The surface this nanobody covered was made almost entirely of loops: a short turn carrying a cysteine and a proline, and beside it a longer stretch with exposed backbone and hydrophobic side chains. They belonged to our target, a thioredoxin-like fold domain-containing protein from the Bacteroidota/Chlorobiota group. All the structures and binding outcomes here were computed predictions, not measured results.

Here was the target: MVSVKVQYFRGCPNSDEMLRRVKEAIKDLPNIEYYEELIETEEKARQVGFRGSPTLLINGKDFEGIPIPPVASLSCRVYLKGLPKVEEIRNRILELINQ

And here was the starting binder: QLQLQESGPGLVKPSETLSLTCTVSGGSTDTFGYLWSWIRQPPGKGLEWIGHIGYRGSTNYNPSLKNRVTISVDTSKNQFSLKLSSVTAADTAVYYCARSRAIGNKYDSRGQGTLVTVSS

Modelled complex:
């Protein structure tokens, strides 16, 4: 069983596209627990250690490996080289399924 | 080769307005298909999107900041600018200007960054 969670805040430029890519990556995969976690307040952002919208967690670990910030806040996360591609997300999950 | 350079004061007092300019060379701010963006990195945090200005001056801002942000472009000087009003210590960060593709929001150029400290 692989846990896949997208944490997001509405209005950030990458939020909808991350949700689309993740759903495409997992749509035919077995043993996935998929979660969408909408973060709309500073309090919730602090509670979950929000890294900014969107964040992709696979088995609780950030896809890019960035740590929980010392002071989490409601923010829009920058992906300099673009969001992970569907195939990159899928391959990471497949590696975990096959463990 | 496109180059971007941030300029502006490195120290801003609380409650005042942070003002930065990005000078673009090797390309034009009047080019269709690109977004001209401000992003920042607060101490100990990842990069945070502030907002962007696109072709013909359309703007989009981080919803958590949008009442305090103004981004503008001056195509005659090939520059775009950030004003962030009512600053606090939370606005201390390295500020970068950047260009991205409008489709996909992928960044293909970024300035070297300038530290702005908000302090009394």

We numbered each chain sequentially, without an antibody scheme. In the binder's framework, L47 and W49 paired their backbones with target V78 and C76, while K45 and S64 made hydrogen bonds along the same loop. From the binder's CDR3, K106 rested against target K81, and Y107 against target V78 and L80. Each variant was built on the best design so far, the baseline, and compared with it.

We began with two CDR3 changes, N to D at position 105 and Y to H at position 107. N105 had grazed target P13 and N14, while Y107 had lain against target V78 and L80, sharing a backbone hydrogen bond with the latter. The calculation strongly disfavored the pair. No reliable pose emerged, and neither change could be blamed individually.

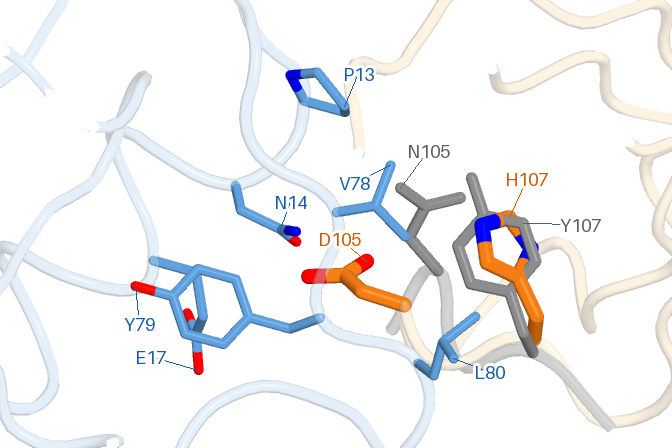
N to D at 105 and Y to H at 107 are overlaid on the earlier pose, old side chains gray and new ones orange, with target P13, N14, V78 and L80 in blue. Here and below, any dashes link polar atoms that lie close in one sampled model; the discussion ignores those that don't recur across predictions.

Next came N to L at position 105, replacing the amide that skimmed target P13 and N14. This was predicted to be beneficial, and L105 entered the baseline. The leucine settled against P13, probably because a hydrocarbon side chain suited the nonpolar proline ring.

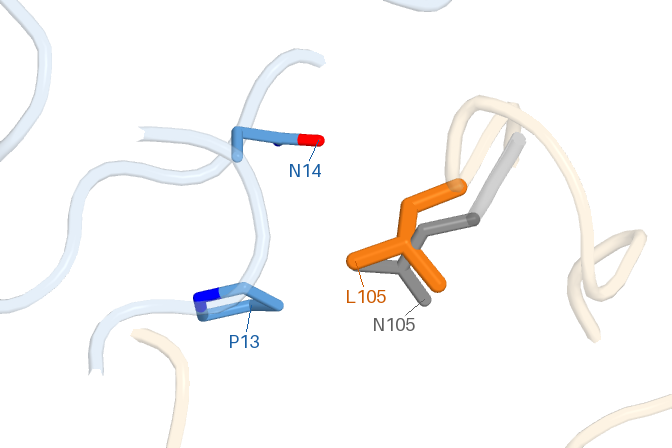
N to L at 105 is shown with target P13 and N14.

Y to V at position 107 exchanged the ring lying on target V78 and L80 for a short, branched group. The predicted effect was strongly negative, and the binder could not be placed with confidence. Valine may have lacked the reach to cover that patch.

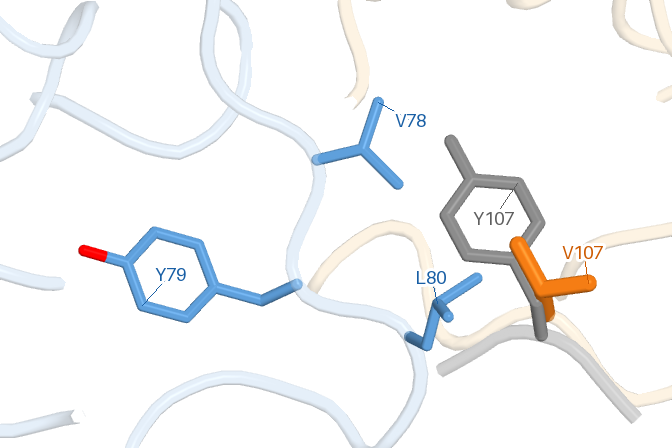
Y to V at 107 appears beside target V78, Y79 and L80.

Another variant combined L to Q at position 105 with K to Y at position 106, where the old residues had touched target P13 and K81, respectively. It was predicted to be very harmful and gave no dependable pose. Losing the nonpolar contact with P13 may have contributed, though the changes were not separated.

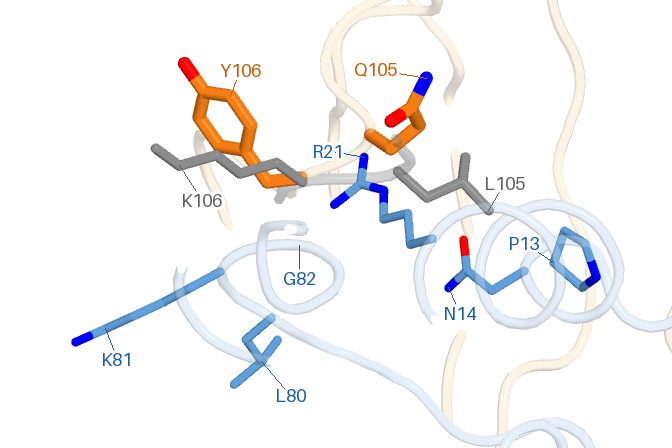
L to Q at 105 and K to Y at 106 are overlaid on the earlier pose near target P13, N14 and K81.

Over in CDR2, N to K at position 60 altered a residue with no consistent target contact. The calculation favored it, and K60 was carried forward. The lysine only brushed target G11, C12 and P13, but binder L105 now also met target N14. Perhaps the lysine helped seat the binder against that turn.

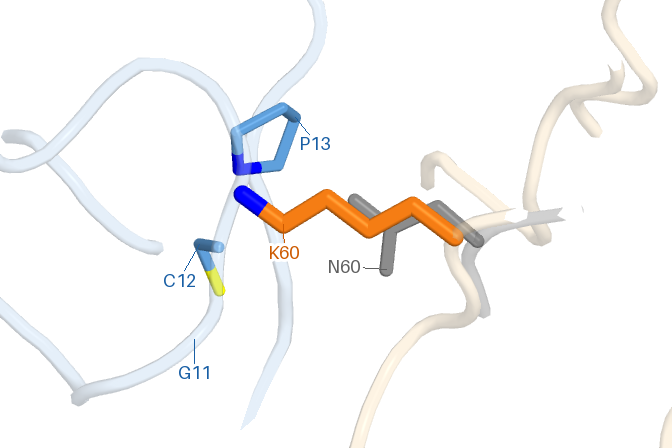
N to K at 60 is shown with target G11, C12 and P13.

In this baseline, binder G104 shared a backbone hydrogen bond with target L83. G to Y at position 104 was predicted to be highly deleterious. There was no trustworthy pose to inspect, but a ring may have been too bulky for the space glycine occupied.

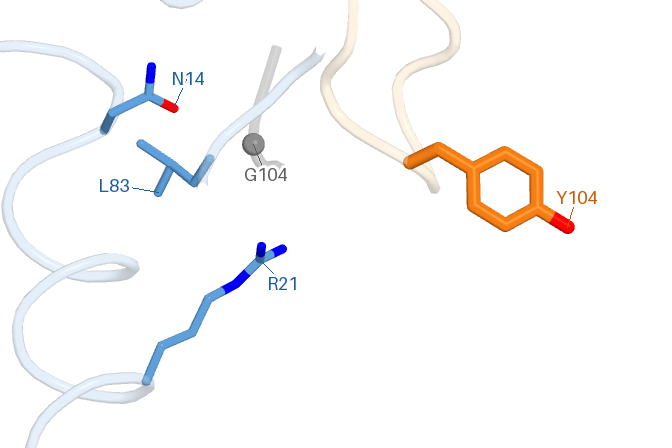
G to Y at 104 is superimposed on the earlier pose near target N14, R21 and L83.

Y to W at position 107 enlarged the ring resting on target V78 and L80. The calculation strongly disfavored it. Tryptophan kept the old contacts and even added a hydrogen bond to the backbone of target Y79, but the binder shifted, and its L105 left target P13 and N14. A local gain apparently cost the fit elsewhere.

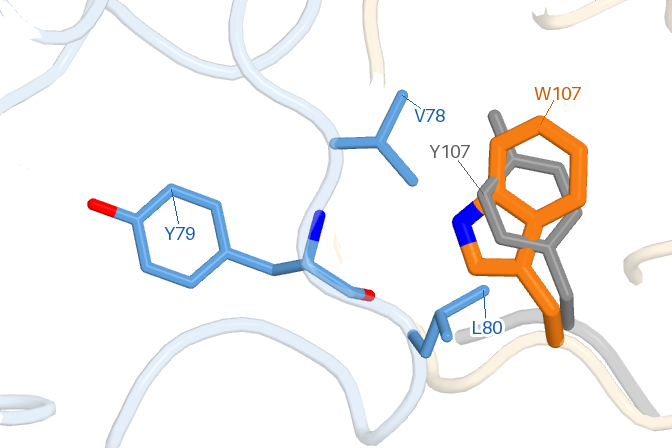
Y to W at 107 is drawn with target V78, Y79 and L80.

G to L at position 104 then came with L to H at position 105. The glycine had bonded to target L83, and the leucine had covered target P13 and N14. The predicted effect was strongly negative. In a displaced pose, L104 found no lasting partner and H105 merely skimmed target P13, N14 and Y79. Added bulk, added polarity or both could have been responsible.

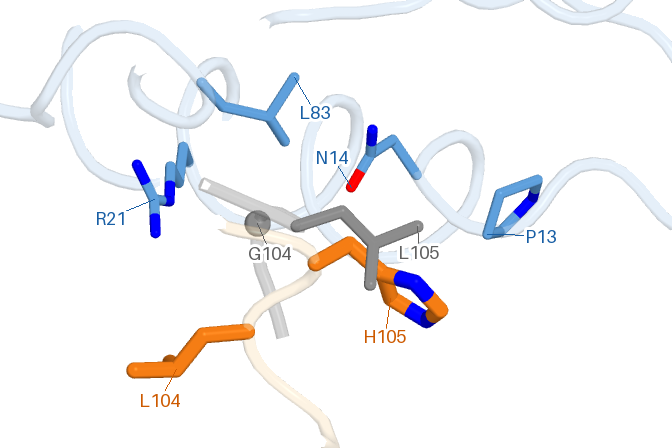
G to L at 104 and L to H at 105 appear with target P13, N14, R21 and L83.

Y to H at position 107 returned, this time alone, at the contact with target V78 and L80. It was predicted to be very harmful. The backbone bond to L80 survived, but the side-chain packing vanished, and as the binder moved, its S64 and L105 lost their packing against target L74 and N14. The smaller, more polar ring seemed a poor cover for hydrophobic residues.

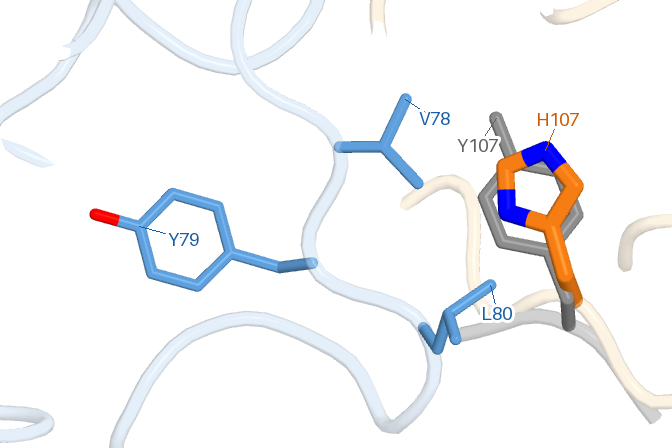
Y to H at 107 is shown beside target V78, Y79 and L80.

The next variant joined K to Y at position 60 with G to N at position 104. K60 had brushed target G11, C12 and P13, and G104 had bonded to target L83. The calculation disfavored the combination. Neither new residue held a steady contact, and binder L105 lost target N14, so the cost could have arisen at either site.

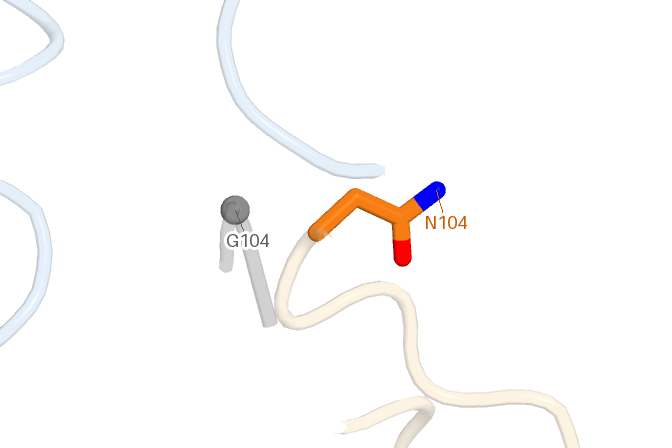
G to N at 104 is shown with the old binder laid onto the new pose and no target residue near enough to draw.

G to W at position 104 put the largest side chain where glycine had paired with target L83. It was predicted to be highly deleterious and yielded no convincing pose. As with tyrosine, crowding was a plausible cause.

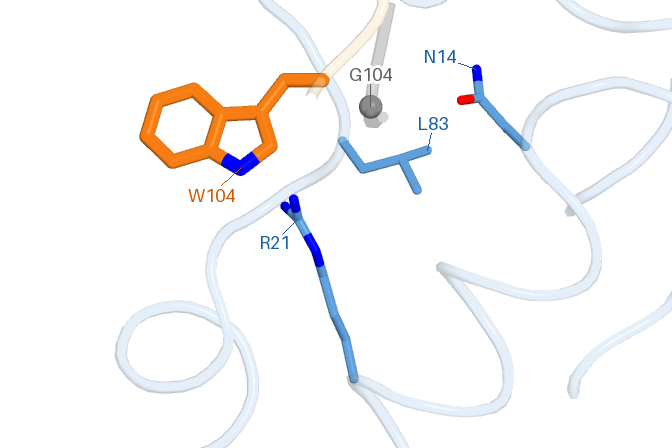
G to W at 104 is overlaid on the earlier pose near target N14, R21 and L83.

L to P at position 105 replaced the side chain lying against target P13 and N14. The predicted effect was strongly negative, with the binder's placement left uncertain. Proline has less reach and restricts the backbone, so it may have distorted CDR3.

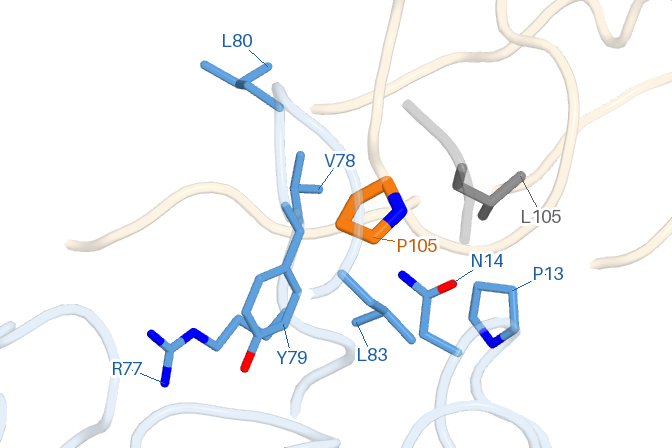
L to P at 105 is superimposed on the earlier pose among target residues including P13, N14 and Y79.

With Y to K at position 107, a flexible, charged chain replaced the ring on target V78 and L80. The calculation strongly disfavored it and settled on no reliable pose. A charge was probably ill suited to that nonpolar patch.

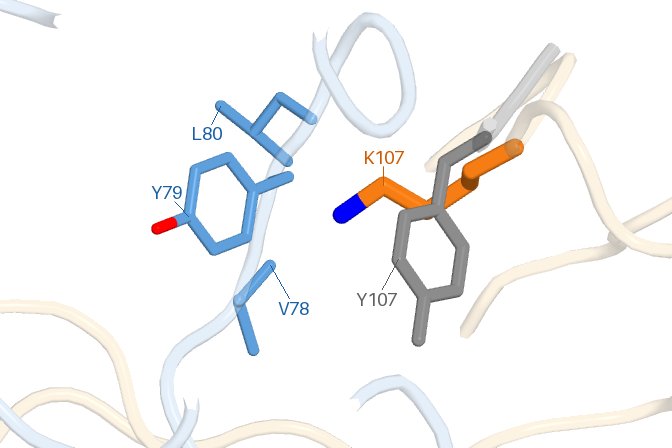
Y to K at 107 is overlaid on the earlier pose beside target V78, Y79 and L80.

Y to L at position 107 offered those same target residues, V78 and L80, an aliphatic partner. This was predicted to be harmful. Leucine kept only the backbone bond to L80. Binder I103 took over target P13 and N14 from binder L105, and the backbone of binder G104 bonded to N14. That rearrangement may explain why the penalty was milder than for the other replacements of Y107.

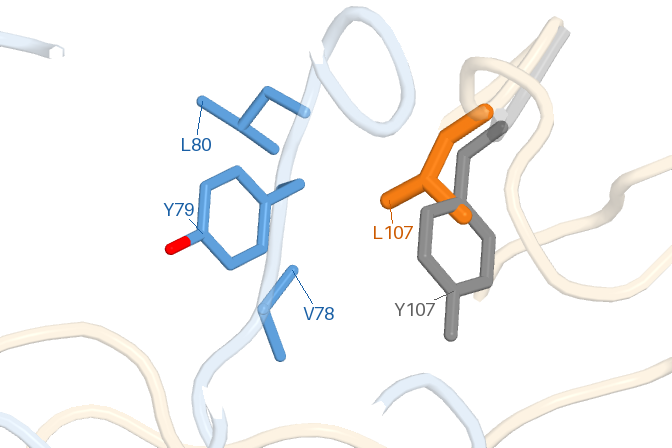
Y to L at 107 appears with target V78, Y79 and L80.

G to L at position 104 was then made alone, at the backbone link to target L83. It was predicted to be very harmful, and no credible pose resulted. Leucine here was thus costly even with binder L105 intact, presumably through its bulk.

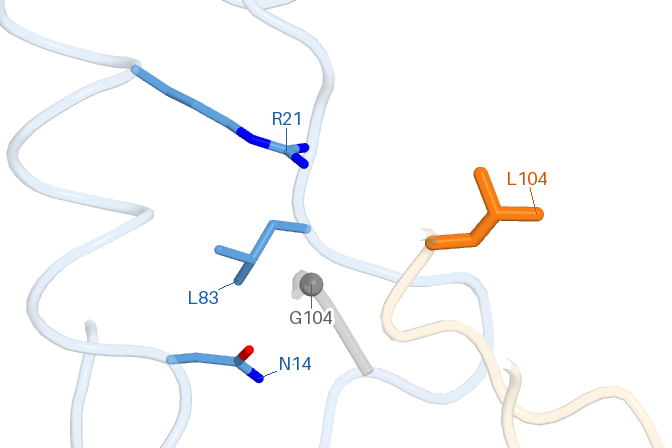
G to L at 104 is laid onto the earlier pose near target N14, R21 and L83.

G to I at position 104 placed a branch right beside the backbone that had bonded to target L83. The calculation strongly disfavored it. That bond disappeared, the isoleucine just grazed target I66 in an altered pose, and binder S64 stopped packing against target L74. The binder seemed to have moved to make room.

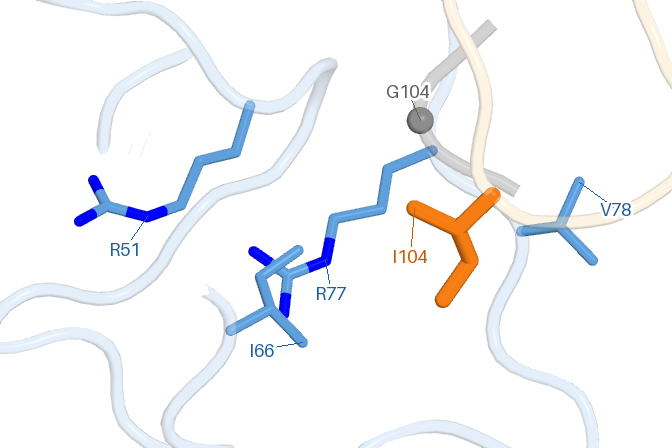
G to I at 104 appears with target R51, I66, R77 and V78, the old binder laid onto the new pose.

K to L at position 60 removed the charge that had lain lightly against target G11, C12 and P13. The predicted effect was strongly negative. Leucine made no persistent contact, the binder moved, and its L105 came away from target P13 and N14. Lysine's faint contacts did not readily explain so large an effect.

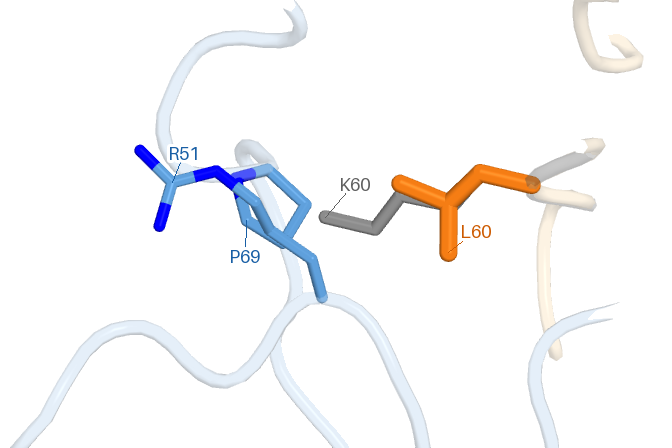
K to L at 60 appears with target R51 and P69, the old binder laid onto the new pose.

G to S at position 104 was paired with K to E at position 106. The glycine had bonded to target L83, and the lysine had rested on target K81. The pair was predicted to be helpful, and both changes joined the baseline. S104 lost the L83 bond and lightly touched target G82, E106 stayed against K81, and binder L105 lost target N14. Swapping like charges for opposite ones plausibly helped, with serine small enough to fit, but neither change was tested alone.

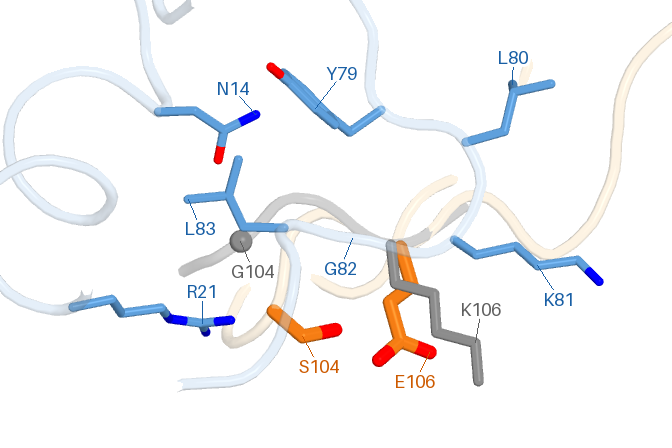
G to S at 104 and K to E at 106 are shown with target residues including K81, G82 and L83.

From there, K to A at position 60 and E to D at position 106 shortened both the lysine brushing target G11 and P13 and the glutamate against target K81. This was predicted to be highly deleterious, leaving no dependable pose. Lost reach at either site, or lost charge at 60, could have been the cause.

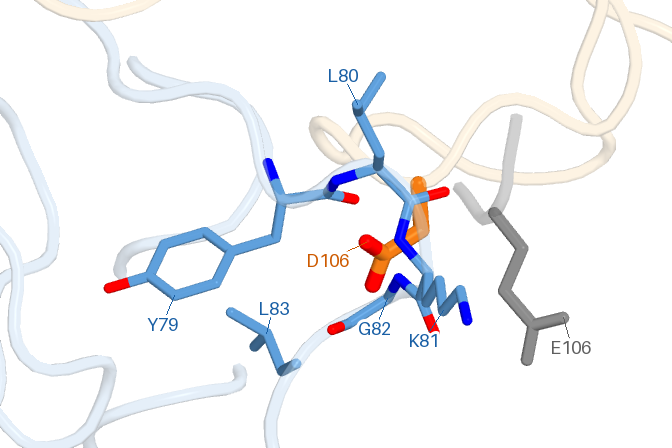
E to D at 106 is overlaid on the earlier pose near target L80, K81 and G82.

The best design overall therefore carried K60, S104, L105 and E106. The calculation strongly favored it over the start and modelled its interface with confidence.

Its sequence was: QLQLQESGPGLVKPSETLSLTCTVSGGSTDTFGYLWSWIRQPPGKGLEWIGHIGYRGSTKYNPSLKNRVTISVDTSKNQFSLKLSSVTAADTAVYYCARSRAISLEYDSRGQGTLVTVSS

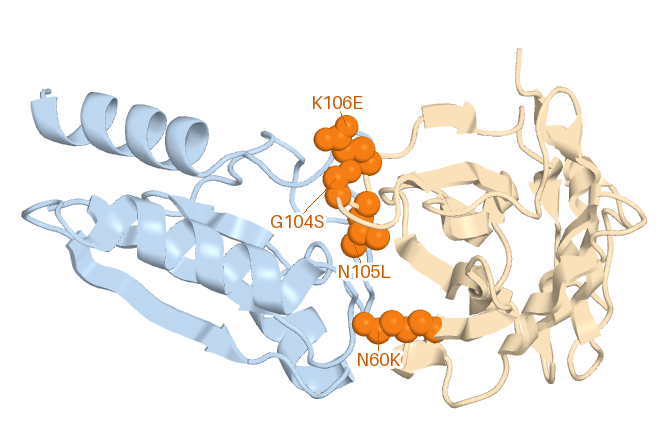
The whole final complex is shown with the target pale blue, the binder pale orange and the side chains that differ from the start as orange spheres.

So what did this target want from a binder? The predictions favored a framework laid along its long loop, with binder L47 and W49 pairing backbones with target V78 and C76. Binder K45 bonded to target V71 and S73, binder S64 bonded to target L74, and binder I39, E48, N62 and P63 added packing. These positions were never varied, so their preferences remained untested.

Among those that were, the predictions favored tyrosine at 107 over every alternative tried, to cover target V78 and L80, along with a nonpolar leucine at 105 against target P13 and lysine at 60 near the same turn. They also favored, as a pair, a small serine at 104 and glutamate at 106 facing target K81. They argued against bulky residues at 104, proline at 105 and leucine at 60, and, less conclusively, against polar residues at 105. Even an extra hydrogen bond was not worth having when it came with a shift that pulled CDR3 off the target's P13 turn.